Fitting a nanobody to an Erythrobacter SMc04008-like protein

Our target is an SMc04008-like domain-containing protein from an unclassified Erythrobacter, possibly just one domain of it: MTDHNDPLDTLDDQYAAAAFRRLVRHLRHRHDAQNIELMGLAGFCRNCLADWIRDAGYEGDKAQARELIHGMPMEEWKATRQLPATEEQIAAMEKSLTRNKPDLR

Our starting binder is a nanobody of 118 residues: EVQLVESGGGLVQAGGSLRLSCAASGSTLSDYYTRWYRQAPGKQRELVASIFNDEYKYYVDSVKGRFTISRDNAENTLYLQMNSLKPEDTAVYYCWDQPSGGGYKYYWGQGTQVTVSS

The two are predicted to dock like this:
Amino acid sequence: MTDHNDPLDTLDDQYAAAAFRRLVRHLRHRHDAQNIELMGLAGFCRNCLADWIRDAGYEGDKAQARELIHGMPMEEWKATRQLPATEEQIAAMEKSLTRNKPDLR
Amino acid sequence: EVQLVESGGGLVQAGGSLRLSCAASGSTLSDYYTRWYRQAPGKQRELVASIFNDEYKYYVDSVKGRFTISRDNAENTLYLQMNSLKPEDTAVYYCWDQPSGGGYKYYWGQGTQVTVSS
């Protein structure tokens, strides 16, 4: 966290932006990978990417950022792409979220 | 500076109910990720329940079916409805809030005492 010489910080912004857009479009294509599954696996999902662009300065509200990332309004995504989460998936997400932050157990 | 303030604790007989509330001072309570924790004397603080994105609720096994976590977006208040209370539920209960998925900040409340007499 305090490493000031991470080579990633020197990557030209144009390349980072292009790669980010490719990641977002790939995640839209792979709509079979549910947000709850991504949360359990890696502690972030498409909704987290929407939060990250807002943290970076995007002026839209939460719903606008989610629509930007998902490529459709979140209501439409939930109706056409999202499956109901299981108790097992929710537990896996909670465990994964705890790993994102030390001292949360 | 953001402070979380819990209320609704107290002394109650076994089998009784309490409803805890948590609100933020100086800011709004987030709609991203909020938790209730508790700490009994001599024990480590433990997770009780969480609500993620106003969508997914999680409960530890010892409270499932008895406790309900909820959030009132109009009041920006997190609740924990505790029914069928047992002496083992005696603890200081803490609210916890993470306001953004991209942020590293989270806030603890000061806690509210719940005491369940047998």
């Amino acid at each position: 966290m305090t490493d000031h010489n991470d080579p990633l910080d020197t990557l030209d912004d144009q390349y980072a932006a292009a790669a980010f857009r490719r990641l977002v479009r790939h995640l839209r294509h792979r709509h079979d990978a549910q947000n709850i599954e991504l949360m359990g696996l890696a502690g972030f999902c498409r909704n987290c990417l929407a939060d990250w662009i807002r943290d970076a300065g995007y002026e839209g509200d939460k719903a606008q950022a989610r629509e930007l990332i998902h490529g459709m309004p979140m209501e439409e995504w939930k109706a056409t792409r999202q499956l109901p989460a299981t108790e097992e998936q929710i537990a896996a997400m909670e465990k994964s979220l705890t790993r994102n932050k030390p001292d949360l157990r | 500076e953001v402070q979380l303030v819990e209320s609704g604790g107290g002394l109650v007989q076994a089998g009784g109910s309490l409803r805890l509330s948590c609100a933020a001072s100086g800011s709004t309570l987030s709609d991203y990720y909020t938790r209730w924790y508790r700490q009994a004397p001599g024990k480590q603080r433990e997770l009780v329940a969480s609500i993620f994105n106003d969508e997914y609720k999680y409960y530890v096994d010892s409270v499932k079916g008895r406790f309900t976590i909820s959030r009132d977006n109009a009041e920006n208040t997190l609740y924990l409805q505790m029914n069928s209370l047992k002496p083992e539920d005696t603890a200081v209960y803490y609210c916890w809030d993470q306001p953004s998925g991209g942020g590293y900040k989270y806030y603890w409340g000061q806690g509210t005492q719940v005491t369940v007499s047998s």

The site is mostly helical. It includes the target's hydrophobic Ile36, Met39, Met93 and Leu97, its acidic Asp51, Asp55 and Glu94, and its basic Lys62, Arg66 and, in a loop, Lys101. Numbering runs sequentially along each chain and follows no antibody scheme. Nothing here is measured: the structures and the effects on binding are all computational predictions. Each step edits the binder and is compared with the parent sequence, meaning the best design so far.

We begin with F52Y and Y58T in CDR2 and G103V in CDR3, which together are predicted to weaken binding greatly. Position 52 keeps the target's Met39 and Met93 but loses Leu97. Position 58 trades the target's Ala91 and Glu94 for Ile90, and position 103 gives up a backbone hydrogen bond to its Lys101. The binder shifts, and its Arg35 lets go of the target's Glu94 and Thr98. We cannot single out one edit as the cause.

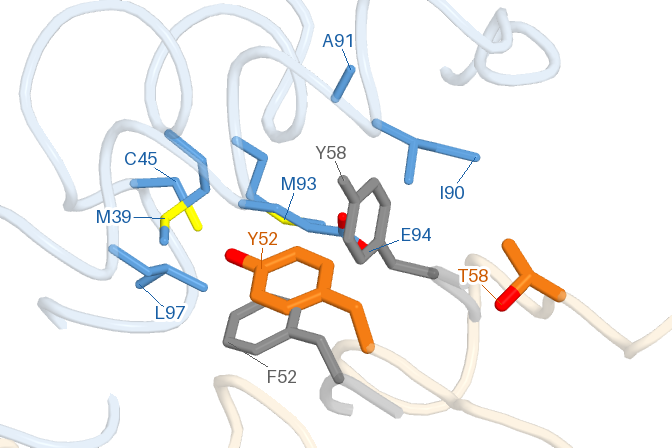
F52Y and Y58T near the target's Met39, Met93, Glu94 and Leu97, with old side chains gray, new ones orange and target residues blue. In every panel, a dashed line is a polar contact in that particular model; the description keeps to bonds found in a majority of the models.

Next come Y32F and R35M in CDR1, with G102V. Predicted binding is much weaker, and no reliable arrangement of the complex emerges. In the parent sequence, Tyr32 and Gly102 only graze the target, whereas Arg35 forms a salt bridge with the target's Glu94 and a hydrogen bond with its Thr98. Methionine can replace neither, which makes R35M a plausible suspect.

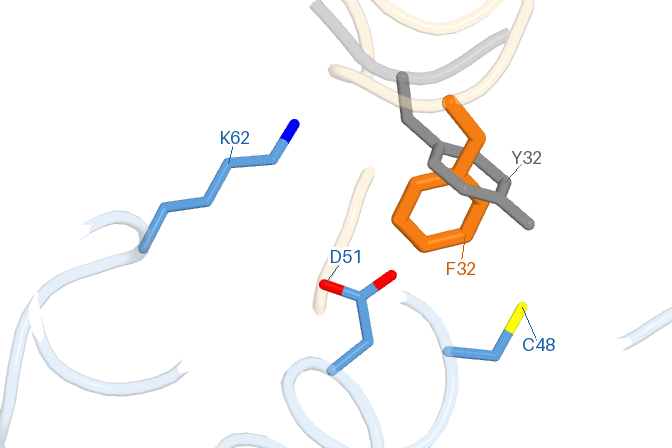
Y32F laid onto the parent's pose, beside the target's Cys48, Asp51 and Lys62.

Y58D, on its own, is predicted to weaken binding sharply. The binder's Tyr58 rests against the target's Ala91 and Glu94, while the variant cannot be placed with confidence. Aspartate removes a broad ring and would bring a negative charge toward a glutamate, so lost packing and repulsion may both contribute.

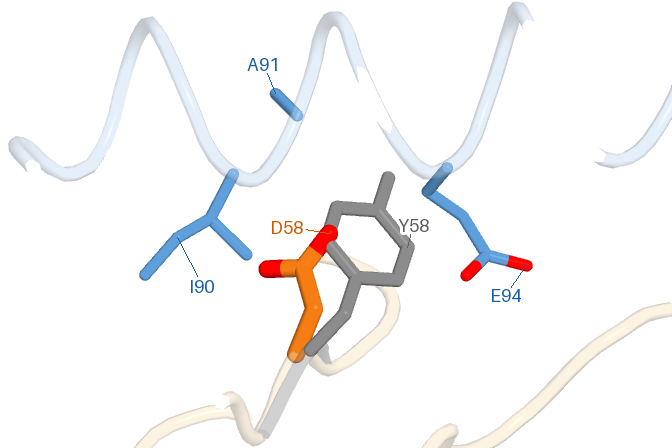
Y58D laid onto the parent's pose, near the target's Ile90, Ala91 and Glu94.

The CDR3 edit Y104W is predicted to strengthen binding. The tyrosine contributes a backbone hydrogen bond to the target's Lys101, and the tryptophan instead lies against its Asn100. The larger ring probably offers more useful surface here. We carry Trp104 forward in the new parent sequence.

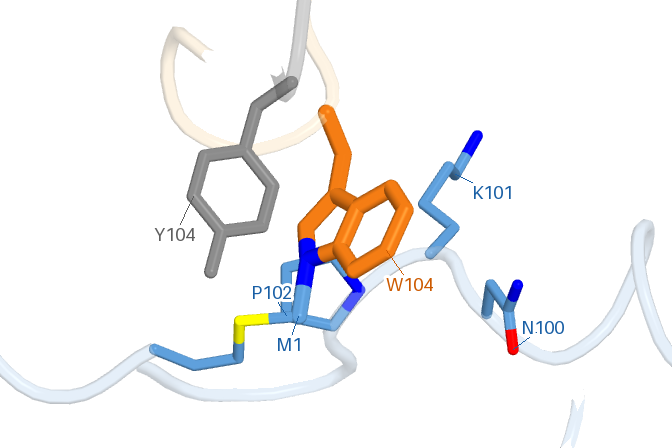
Y104W beside the target's Asn100, Lys101 and Pro102.

Now we combine Y32F, Y33H and Y106D, and predicted binding weakens. As the binder shifts, position 32 moves from the target's Asp51 to its Met39 and Cys48. His33 preserves the hydrogen bond to the target's Glu94 and the packing on Leu97. Asp106 turns a glancing contact with the target's Lys101 into a salt bridge. These contacts look reasonable and do not explain the loss.

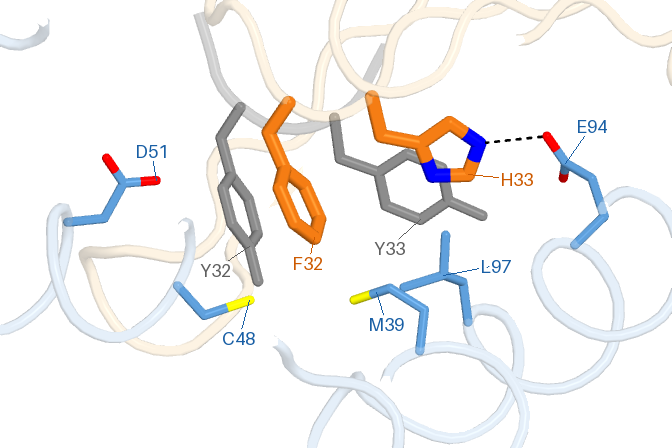
Y32F and Y33H among the target's Met39, Cys48, Asp51, Glu94 and Leu97.

With Y33F, F52D, G101W and Y106N, a large weakening is predicted, and the binder finds no convincing placement. Phe33 lacks the hydroxyl that bonds to the target's Glu94. Asp52 would put a charge among the target's Met39, Cys48, Met93 and Leu97, where shedding water should be costly. Trp101 adds bulk where a glycine backbone bonds to the target's Asp55. Any of these could matter.

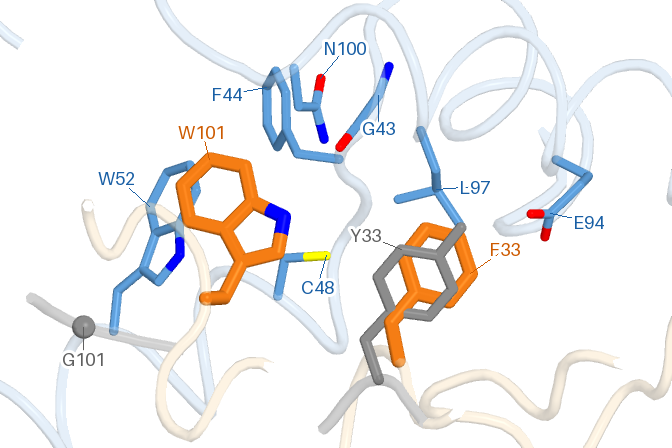
G101W and Y33F laid onto the parent's pose, near the target's Phe44, Trp52, Glu94 and Leu97.

The step with Y33H, S100P and Y106D is also predicted to weaken binding severely, again leaving the complex uncertain. We have seen His33 and Asp106 make sensible contacts, so suspicion falls on proline. It restricts the CDR3 backbone and removes the serine hydroxyl that bonds to the target's Asp55.

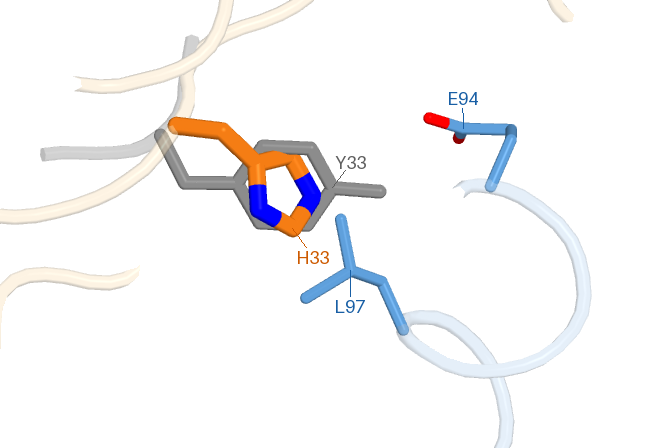
Y33H laid onto the parent's pose, by the target's Glu94 and Leu97.

For S50T, Y56F and Y106Q, the prediction is far weaker binding. Thr50 still bonds to the target's Glu94, but the binder's Tyr33 no longer does. Phe56 keeps the target's Ile36 and Met93 while losing Ala85, and Gln106, like the tyrosine, only brushes its Lys101. Threonine's extra methyl may disturb the groups around Glu94, though nothing isolates that effect.

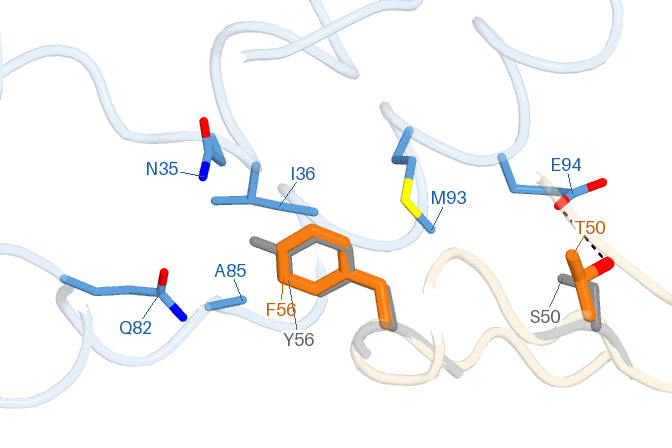
Y56F and S50T near the target's Ile36, Ala85, Met93 and Glu94.

Taken alone, S100P is predicted to weaken binding substantially. The hydrogen bond to the target's Asp55 gives way to packing on its Asp51, and the binder's Tyr32 picks up the target's Cys48. In this parent sequence, the added packing apparently fails to make up for a lost polar bond or a more constrained loop.

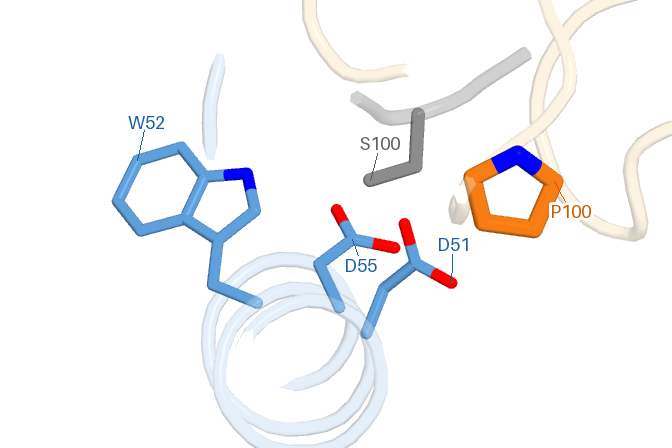
S100P beside the target's Asp51, Trp52 and Asp55.

Y32F by itself brings a steep drop in predicted binding. Without its hydroxyl, the ring leaves the target's Asp51 for Met39 and Cys48, and the whole binder shifts. Its Tyr33 gains the target's Met93 and its Tyr56 bonds to Gln82, but other packing goes: binder Leu47 on target Glu94, Phe52 on Leu97, and Tyr56 on Met93. One possibility is that the binder's Phe32 and Phe52 compete for the same patch.

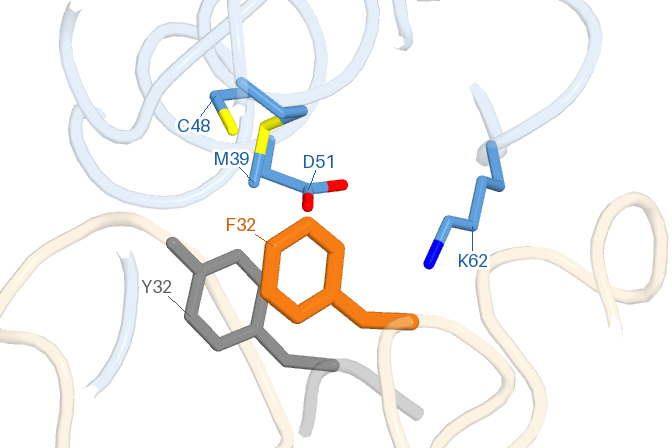
Y32F with the target's Met39, Cys48, Asp51 and Lys62.

We turn to Y33H, F52V and Y106D, a set predicted to strengthen binding. Val52 still covers the target's Met39, Met93 and Leu97, but vacates Cys48. The binder shifts, and its Tyr32 reaches that cysteine and bonds to the backbone of the target's Gly43. His33 holds the target's Glu94, while the binder's Asp106 and Asp31 form salt bridges with the target's Lys101 and Arg66, respectively. The binder's Asn53 loses its bond to Arg66. Since His33 and Asp106 fared worse alongside Y32F or S100P, the smaller valine may be making useful room. All three edits enter the parent sequence.

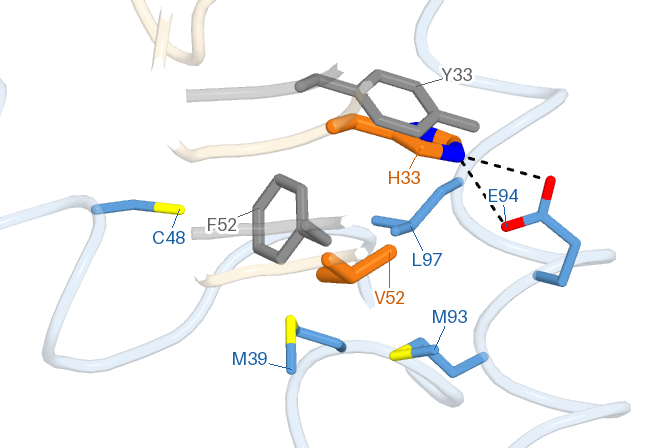
F52V and Y33H against the target's Met39, Cys48, Met93, Glu94 and Leu97.

Reversing one of them, D106Y, is predicted to weaken binding. Tyrosine packs on the target's Lys101 and Leu104 and bonds to its Asp103, but the salt bridge with Lys101 is gone. Farther away, the binder's Asp31 and Tyr32 lose their links to the target's Arg66 and Gly43. This single edit shows that aspartate is preferred here, probably for its complementary charge.

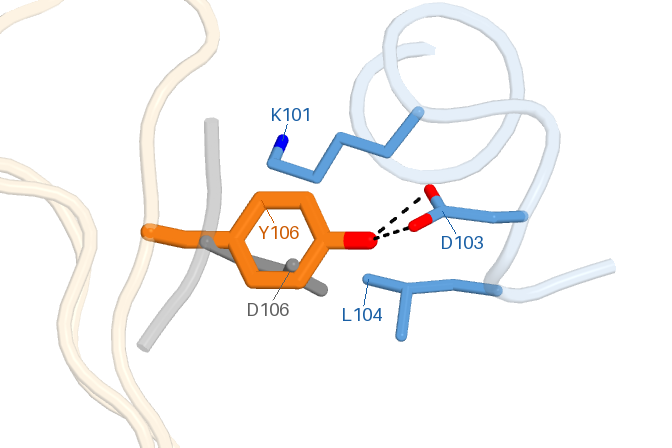
D106Y near the target's Lys101, Asp103 and Leu104.

Then we introduce arginines with Y32R, E55R, Y56R and Y58R. Binding is predicted to weaken drastically, with no dependable model of the complex. The binder's three tyrosines cover largely hydrophobic target surface, including Ile36, Met39, Ile90 and Leu97, which is poorly suited to charge. Its Glu55 pairs with the target's Lys78, so reversing that charge probably adds repulsion.

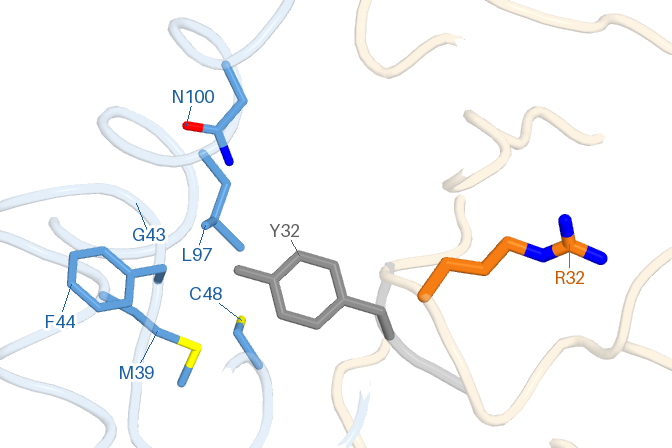
Y32R laid onto the parent's pose, among the target's Met39, Gly43, Cys48 and Leu97.

V52F, N53D, W104Y and D106Y together are predicted to leave binding much weaker. Asp53 gains a hydrogen bond to the target's Asn47 and a salt bridge with Arg66, but the binder's Asp31 loses that arginine. Position 104 leaves the target's Phe44 and Asn100 for Lys101, and position 106 loses its salt bridge. With Phe52 restored and the pose shifted, the binder's Tyr32 drops the target's Gly43 and Cys48, consistent with crowding between the rings.

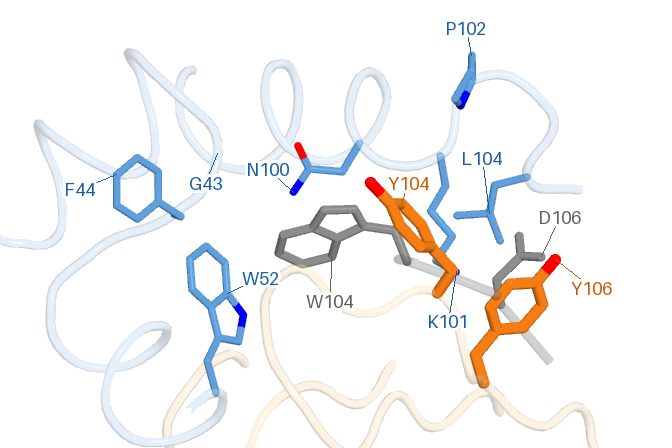
W104Y and D106Y near the target's Phe44, Asn100, Lys101 and Leu104.

The combination H33K, R35T, G103S and D106S is predicted to weaken binding. Lys33 forms a salt bridge with the target's Glu94 but gives up Leu97, and Thr35, Ser103 and Ser106 make no lasting contact. The binder's Ser50 also loses Glu94. New interactions, including one from binder Lys64 to target Glu87, apparently do not compensate.

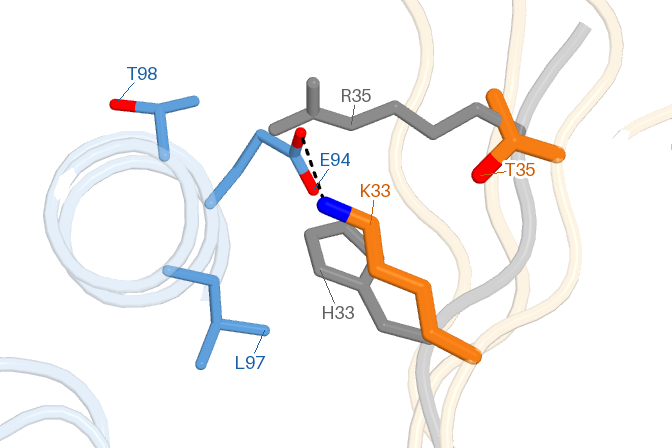
H33K and R35T by the target's Glu94, Leu97 and Thr98.

With S50R, N53G and D106L, predicted binding falls a long way. Arg50 upgrades a hydrogen bond with the target's Glu94 to a salt bridge, but Gly53 and Leu106 hold nothing steadily. The binder shifts, and its Tyr32 loses the target's Gly43, Cys48 and Leu97. Arginine may simply be too long for this spot, though the lost Asp106 salt bridge probably counts too.

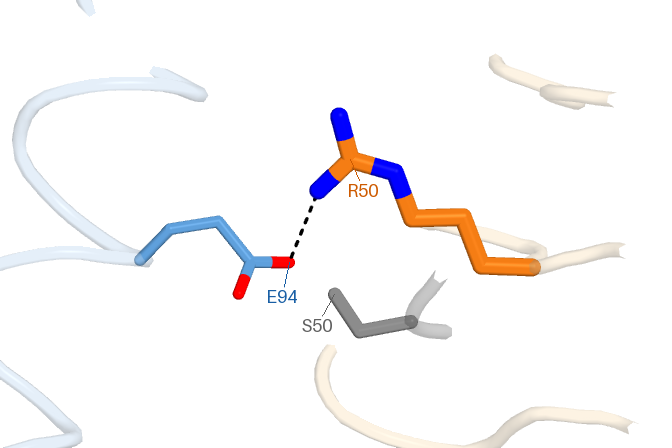
S50R beside the target's Glu94.

Now take Y32F, T34Q, S100P and G101S, which are predicted to strengthen binding. Phe32 gives up the bond to the target's Gly43 but keeps Met39, Cys48 and Leu97. Pro100 packs on the target's Cys48 and Asp51, replacing a hydrogen bond to Asp51 while preserving the backbone bond to Trp52. Gln34 has no stable target contact, and Ser101 only skims the target's Asp55.

Recall that Y32F and S100P each fared badly alone. In this parent sequence, position 32 already sits on the hydrophobic patch, and Ser100 no longer bonds to the target's Asp55, so the same edits may cost less. The contacts do not reveal which edit brings the gain, and we carry all four forward.

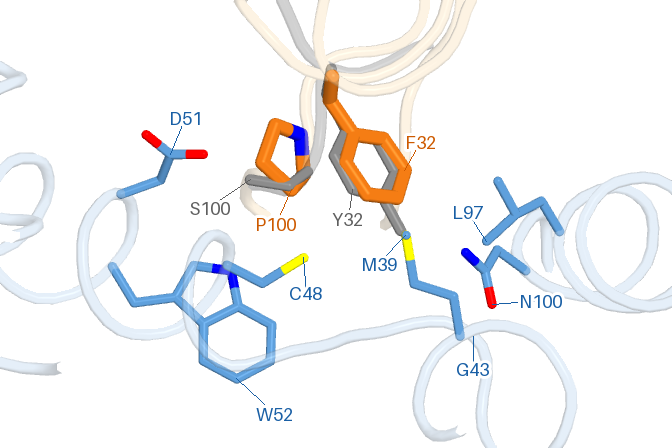
Y32F and S100P among the target's Met39, Cys48, Asp51, Trp52 and Leu97.

The edits N53V, Y58F and G103N are predicted to weaken binding. Position 53 loosens its contact with the target's Met39, and Phe58 keeps the target's Ala91 and Glu94 but loses Ile90. Asn103, like glycine, is only just within reach of the target's Pro102. Thinner CDR2 packing is a possible explanation, and the parent sequence stays.

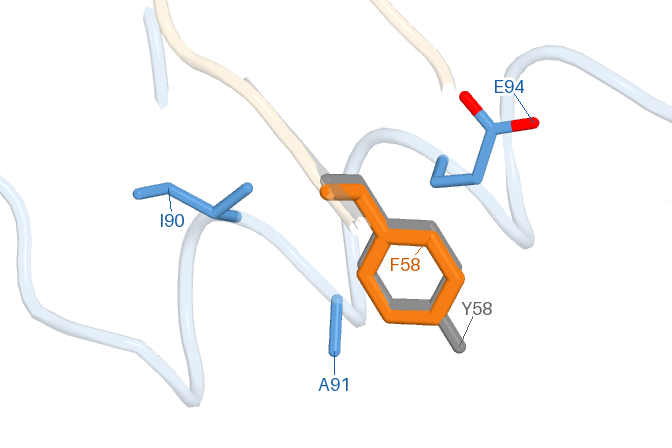
Y58F beside the target's Ile90, Ala91 and Glu94.

The best design overall therefore carries Y32F, Y33H, T34Q, F52V, S100P, G101S, Y104W and Y106D. It is predicted to bind far more strongly than the start, with a confidently modelled interface, and its sequence is: EVQLVESGGGLVQAGGSLRLSCAASGSTLSDFHQRWYRQAPGKQRELVASIVNDEYKYYVDSVKGRFTISRDNAENTLYLQMNSLKPEDTAVYYCWDQPPSGGWKDYWGQGTQVTVSS

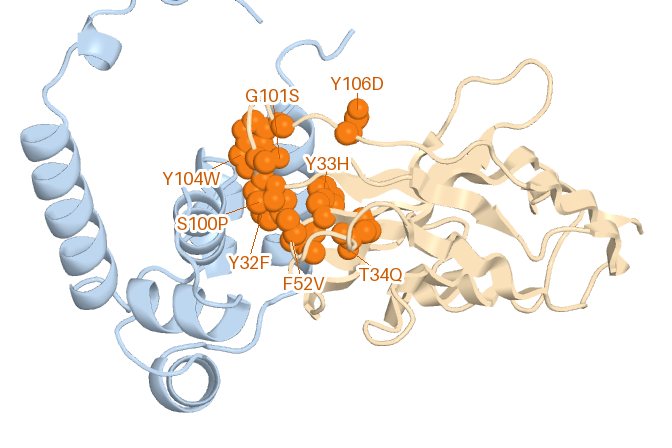
The whole final complex, with the target pale blue, the binder pale orange and side chains that differ from the start as orange spheres.

So what does this target want? The predictions favor covering its Met39, Cys48, Met93 and Leu97 with an aromatic ring at binder position 32 and a compact hydrophobic side chain at 52. The binder's Tyr56 and Tyr58 extend that coverage to the target's Ile36, Ala85, Ile90 and Ala91. The target's Glu94 is served by the binder's His33, Arg35 and small Ser50.

Around this core, the predictions favor acidic binder residues facing basic target ones: Asp31 toward Lys62 and Arg66, Glu55 toward Lys78, and Asp106 toward Lys101. In CDR3 they favor a broad Trp104 against the target's Phe44, Trp52 and Asn100. The preferences for Trp104, Asp106 and tyrosine over aspartate at 58 rest on single edits, while most others are inferred from contacts and combinations.

The predictions argue against putting charge on the hydrophobic patch, shortening position 58, or adding a salt bridge at the expense of established packing. And they favor Phe32 and Pro100 only in the company of the other retained edits, so judge each side chain together with its neighbors.